Mutating a Nanobody Against a BlaI/MecI/CopY Family Regulator

The target was a BlaI/MecI/CopY family transcriptional regulator from an unclassified Acutalibacter.

Target sequence: MAFVPLTKTEEKLMLFLWEQDRPLTVSEMLDLLDERAWTKNYTRDIVRSLKKKGAIAMSGLIHSRTNFAQQFLPGITKAEYYAGLARHNGVSLGELFRAEASAMAEGGMGKELDGLIRELEGAIWECRGEAGRGRA

Starting nanobody, numbered sequentially: QVQLQESGGGLVQAGGSLRLSCAASGTTFGILLTGWYRQAPGKEREFVATIIRSGYIQYADSVKGRFTISRDNAKNTVYLQMNSLKPEDTAVYYCAVLYSAGGAQWYWGQGTQVTVSS

Predicted complex (target, then binder):
């Protein structure tokens, strides 16, 4: 499925959902987000659009019961979305790292930068182990 | 792609216990949710228990207090401990995952038979 950027409203709902560590119904989303301008129908439309974009998914098969509200969770991770957005706009992960590393170094955040480097080294090690360490 | 292997089913007397296992292989980092579902003869497949990536757990009302879902991330395995089994728990139990790879999709195991005799 091709990457499709979220609208401002869609992103707002996704940012909220990525902070929730459980699936939610549309009614729960509306209640917990505390957005006075959103109606239940409007929220349902946002959810439908997010589902069409692959950003949200139904968490179970409860739709076989006619009276139960459906629950949803993010269908992509926050990291997947923002990495995809960067790629969509022509920004590589290497460019992002260099920009962040430079800002950390200039801001006196040397320990935080060392931590980030160790994290990335660990991730690279895992990727090489999982992809098979073909010598050739 | 992710593959699922269930085990631990069998025949047990009412009041007994069984432990089901669901081992995931392949690329498991995209798993958003792992769950157990069951289907009795002539009935629709129904939710039993789920655990999402964050560790949040849900149970069907019919199994609360009797069944426990747990996860061993080192083994990429999810377990369902079933205690105080009743004949109405008889079903084929399926492991399923909601898996993200640029969009979420369900993947299912082959199922394991659980039979509870009275």
């Amino acid at each position: 499925m091709a990457f499709v950027p979220l609208t401002k409203t869609e992103e707002k709902l996704m940012l909220f959902l990525w902070e929730q560590d459980r699936p939610l119904t549309v009614s729960e989303m509306l209640d917990l987000l505390d957005e006075r301008a959103w109606t239940k129908n409007y929220t349902r439309d946002i959810v439908r659009s997010l589902k069409k974009k692959g950003a949200i998914a139904m968490s179970g098969l409860i739709h076989s019961r006619t009276n139960f509200a459906q629950q949803f969770l993010p269908g992509i991770t926050k990291a997947e979305y923002y990495a995809g957005l960067a790629r969509h706009n022509g920004v590589s992960l290497g460019e992002l790292f260099r920009a962040e590393a430079s800002a950390m170094a200039e801001g006196g955040m040397g320990k935080e930068l060392d931590g980030l480097i160790r994290e990335l080294e660990g991730a690279i090690w895992e990727c090489r182990g999982e992809a098979g360490r073909g010598r050739a | 792609q992710v593959q699922l292997q269930e085990s631990g089913g069998g025949l047990v007397q009412a009041g007994g216990s069984l432990r089901l296992s669901c081992a995931a292989s392949g690329t498991t980092f995209g798993i958003l949710l792992t769950g157990w579902y069951r289907q009795a003869p002539g009935k629709e497949r129904e939710f039993v228990a789920t655990i999402i990536r964050s560790g949040y757990i849900q149970y069907a009302d019919s199994v609360k207090g009797r069944f426990t879902i747990s996860r061993d991330n080192a083994k990429n395995t999810v377990y369902l401990q079933m205690n105080s089994l009743k004949p109405e728990d008889t079903a084929v139990y399926y492991c399923a995952v909601l898996y993200s790879a640029g969009g979420a999709q369900w993947y299912w195991g082959q199922g394991t038979q659980v039979t509870v005799s009275s």

All structures and binding outcomes described here were computed, not measured.

1. The first design changed L to I at position 32 in CDR1 and S to L at position 54 in CDR2. L32 had rested against target G75, and S54 had hydrogen-bonded to the backbone of target D21. The net prediction was poorer binding, so the starting nanobody remained the current lead. I32 still met G75, but L54, lacking a hydroxyl, lost contact with the target. That loss was a plausible cause, although neither mutation was tested alone.

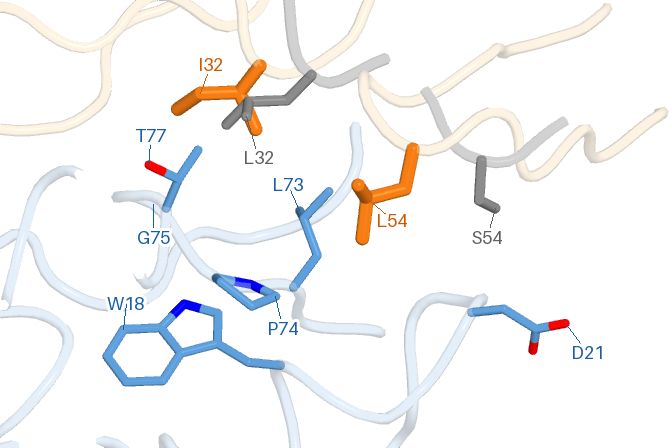
L to I at position 32 and S to L at position 54 near target G75 and D21, with old side chains gray, new ones orange and target residues blue. Throughout, dashed lines are the polar contacts of just the one model drawn; the discussion ignores those that don't recur across predictions.

2. This design combined L to D at position 33 in CDR1 with Y to R at position 56 in CDR2. L33 had touched target S59, and Y56 had lain against target R22 and P23. The predicted grip was far looser than the current lead's. No reliable complex emerged, so any explanation was tentative, but both mutations put charge on packing surfaces, and R56 might have repelled R22.

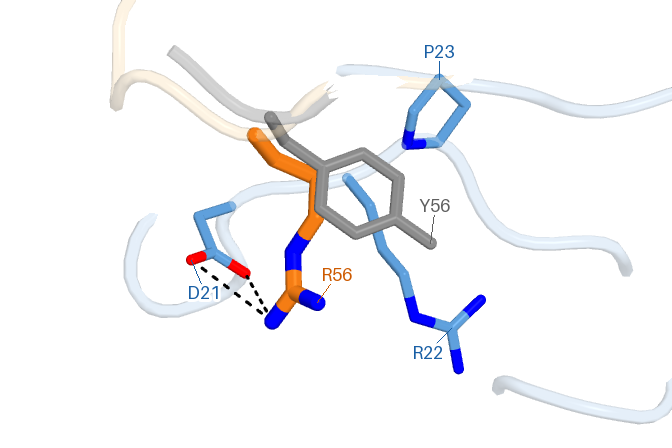
Y to R at position 56, with target D21, R22 and P23.

3. The mutation R to G at position 53 removed a CDR2 side chain that had only grazed target T77. Predicted binding was essentially preserved, and the current lead was retained. G53 made no lasting contact, suggesting that the arginine contributed little in this setting.

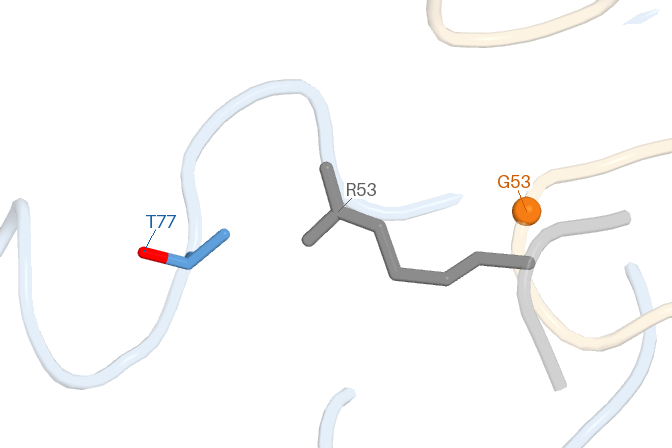
R to G at position 53, with target T77.

4. Next came Y to D at position 56, replacing the ring that lay against target R22 and P23. This was predicted to weaken binding greatly, and the binder could not be placed reliably. Although aspartate could in principle pair with R22, designs with either charge here fared badly, suggesting that the ring's broad packing surface mattered more.

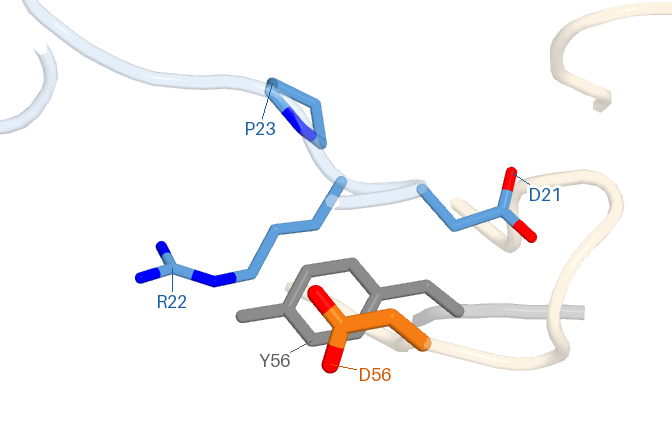
Y to D at position 56, with target D21, R22 and P23.

5. This design made two CDR2 mutations, I to T at position 52 and Q to E at position 58. I52 had contacted target P23, and Q58 had hydrogen-bonded to target Q71. The pair yielded a stronger predicted binder, which became the current lead. T52 hydrogen-bonded to both the backbone and side chain of target D21, while binder S54 now engaged that side chain through its own backbone and hydroxyl. E58 only brushed P23 and Q71. The richer bonding around the aspartate probably explained the gain, though the mutations were not separated.

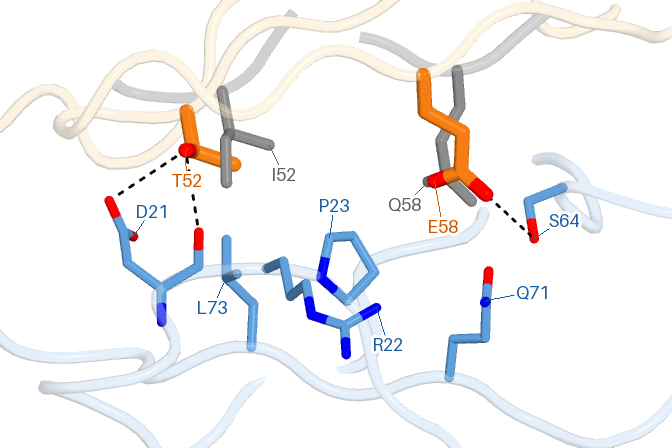
I to T at position 52 and Q to E at position 58, with target D21, P23 and Q71.

6. The mutation G to R at position 30 added a side chain at a CDR1 site with no steady target contact. The predicted result was improved binding, and this design became the current lead. R30 lay against target E80 and formed a salt bridge with it. The long, positive side chain apparently reached a charge that glycine had left unused.

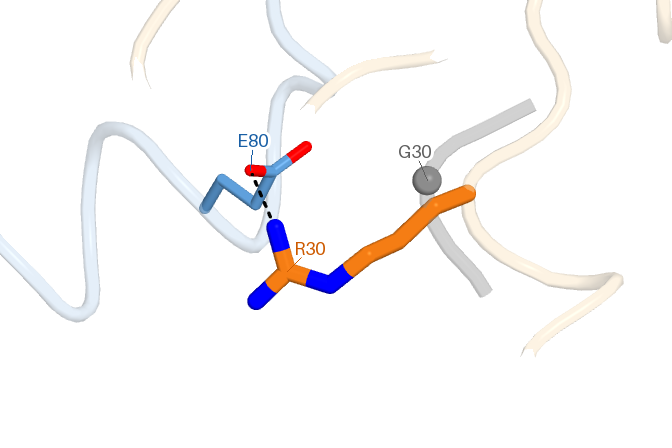
G to R at position 30, with target E80.

7. The mutation S to E at position 54 replaced a serine hydrogen-bonded to target D21. The modelled grip was much looser than the current lead's. E54 still touched D21, but its hydrogen bonds to that residue disappeared, as did those of binder T52. A carboxylate beside the aspartate probably both repelled it and disrupted the neighbouring bonds.

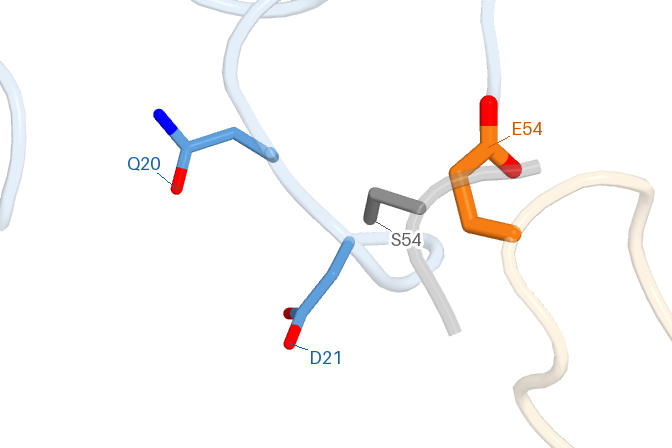
S to E at position 54, with target Q20 and D21.

8. Next came R to K at position 53. In the current lead, R53 leaned on target T77 and hydrogen-bonded through its backbone to target D21. Predicted binding was impaired. K53 barely reached either residue despite keeping the positive charge. Arginine had seemed dispensable in design 3, but its longer reach may have become useful once the loop engaged D21 more closely.

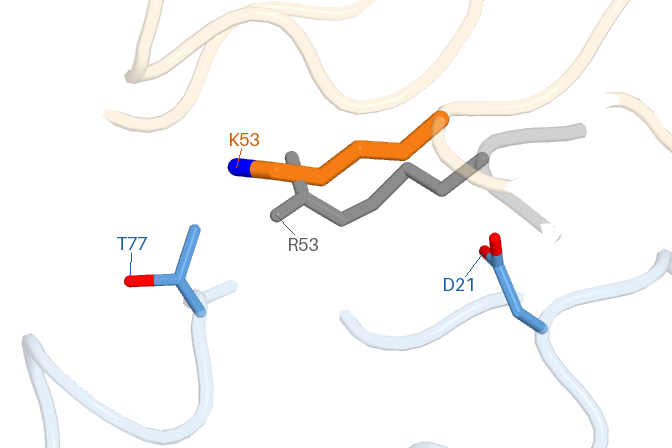
R to K at position 53, with target D21 and T77.

9. This design changed L to M at position 98 and S to D at position 100, both in CDR3. L98 had lightly touched target A57 and L73, and S100 had hydrogen-bonded to target E80. The pair was predicted to weaken binding sharply. M98 met L73 and D100 met target I76, but D100 also brought negative charge close to E80, and binder T52 lost its bonds to target D21. Repulsion seemed the likeliest cause, though a role for methionine could not be excluded.

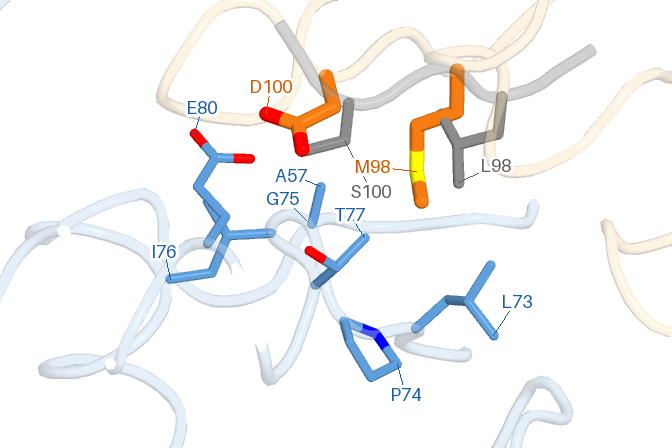
L to M at position 98 and S to D at position 100, with target A57, L73, I76 and E80.

10. The mutation L to D at position 32 replaced a leucine now nestled against target G75 and I76. It left a far weaker predicted binder than the current lead, with no dependable binding arrangement. Burying a carboxylate against this uncharged patch would presumably cost its hydration without supplying a partner.

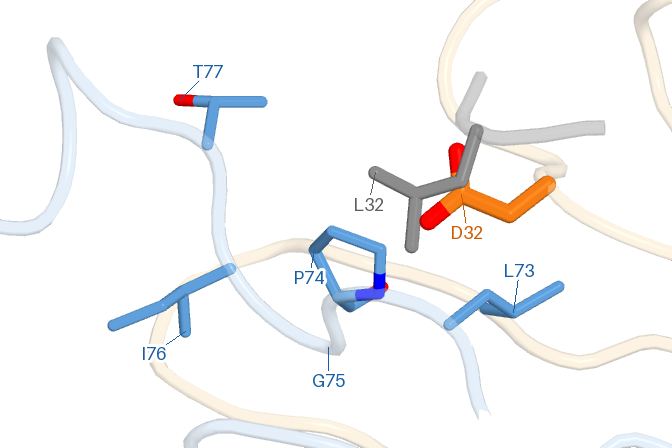
L to D at position 32, with target G75 and I76.

11. This design paired S to H at position 54 with L to V at position 98. S54 had hydrogen-bonded to target D21, while L98 had skimmed target A57 and L73. The prediction was much poorer binding than the current lead's. H54 kept its backbone bond to D21 but made no side-chain bond, and binder R53 lost its backbone bond too. The shorter V98 fell out of contact. Histidine may have been too bulky for the loop, but either mutation could have contributed.

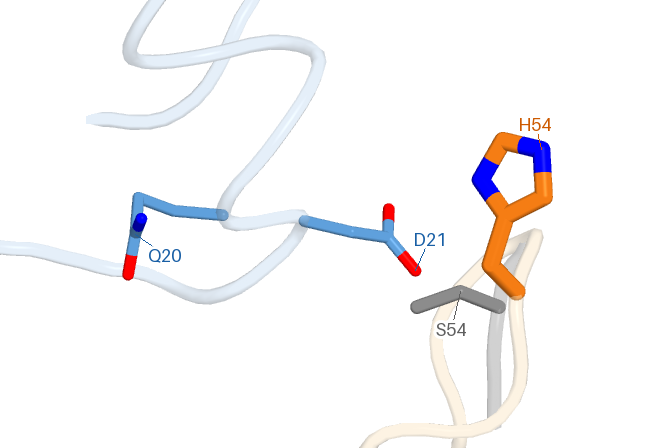
S to H at position 54, with target Q20 and D21.

12. Two CDR3 mutations followed, S to F at position 100 and G to L at position 102. S100 had hydrogen-bonded to target E80, whereas G102 had no steady partner. The computed grip was far looser than the current lead's. The binder shifted, with F100 settling against target G54, A57 and G75 and L102 grazing target M1. Both the serine's bond and binder R30's salt bridge to E80 were lost, and the new nonpolar contacts apparently could not compensate.

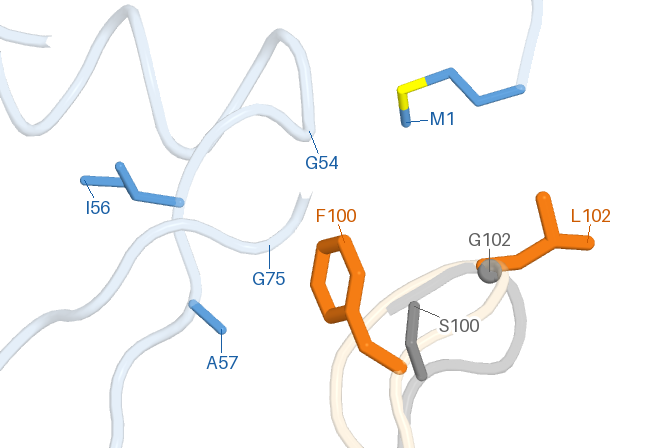
S to F at position 100 and G to L at position 102, with the old binder overlaid on the new pose near target M1, G54, A57 and G75.

13. The mutation G to R at position 26 altered a CDR1 residue in faint contact with target E130. Predicted binding was about unchanged, and the current lead was kept. Unlike R30, R26 found no stable partner, suggesting that a nearby opposite charge helps only if the side chain can engage it.

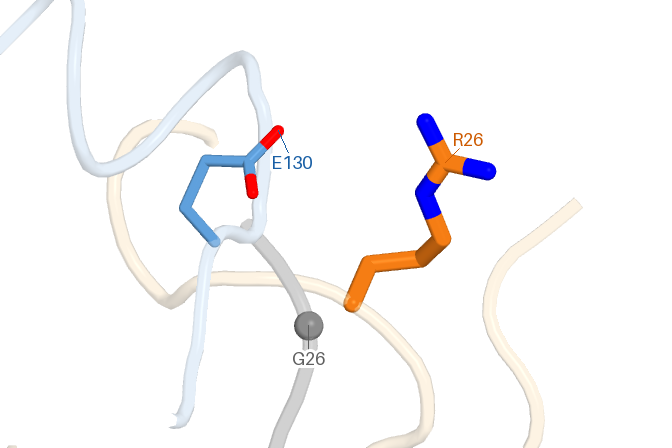
G to R at position 26, with target E130.

14. This design combined L to G at position 32 with G to V at position 103 in CDR3. L32 had pressed against target G75 and I76, and G103 had brushed those residues and target G54. The pair was predicted to bind far more weakly than the current lead, and no credible complex was obtained. Removing the leucine might have left a gap, while valine might have crowded the same patch.

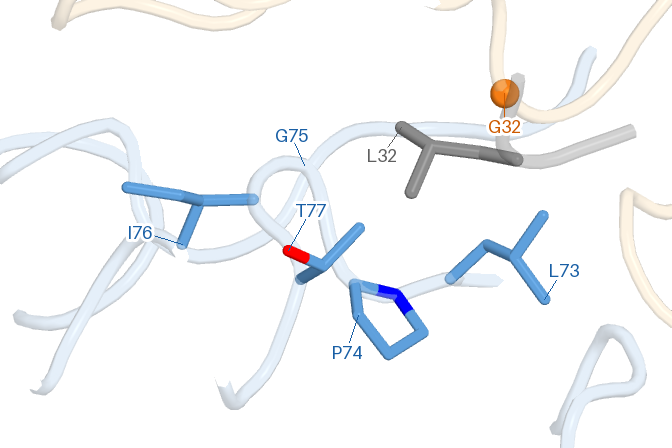
L to G at position 32, with target G75 and I76.

15. This design changed L to F at position 32 and R to Y at position 53. L32 had contacted target G75 and I76, and R53 had engaged target D21 and T77. The result was a much weaker predicted binder than the current lead. Its placement was too uncertain to reveal why, although either rigid ring might have fitted poorly.

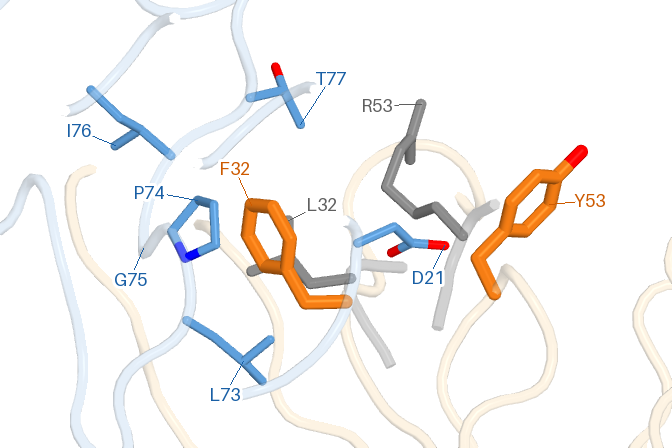
L to F at position 32 and R to Y at position 53, with target D21, G75, I76 and T77.

Design 6 was best overall, carrying G to R at position 30, I to T at position 52 and Q to E at position 58. It was predicted to bind far better than the starting nanobody, with moderate confidence in the interface.

Final sequence: QVQLQESGGGLVQAGGSLRLSCAASGTTFRILLTGWYRQAPGKEREFVATITRSGYIEYADSVKGRFTISRDNAKNTVYLQMNSLKPEDTAVYYCAVLYSAGGAQWYWGQGTQVTVSS

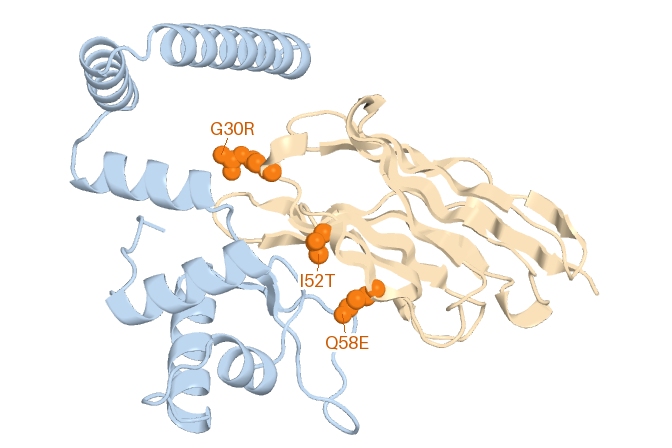
The final complex, with the target pale blue, the binder pale orange and side chains that differ from the start as orange spheres.

The predictions favored a binder that satisfied two acidic target residues. D21 was best served by small hydroxyl side chains at binder positions 52 and 54, with arginine retained at 53 against target T77. E80 was best served by arginine at position 30 and a neutral hydrogen-bonding serine at 100.

Around these polar anchors, the predictions favored leucine at position 32 against target G75 and I76, and tyrosine at 56 against target R22 and P23. Binder L33 covered target L73, and binder Y37, W106 and W108 met target L61, though their individual contributions were untested. The models disfavored acidic residues at positions 32, 54, 56 and 100, and designs with bulkier residues at 54 or 100 also fared worse, even when they added contacts.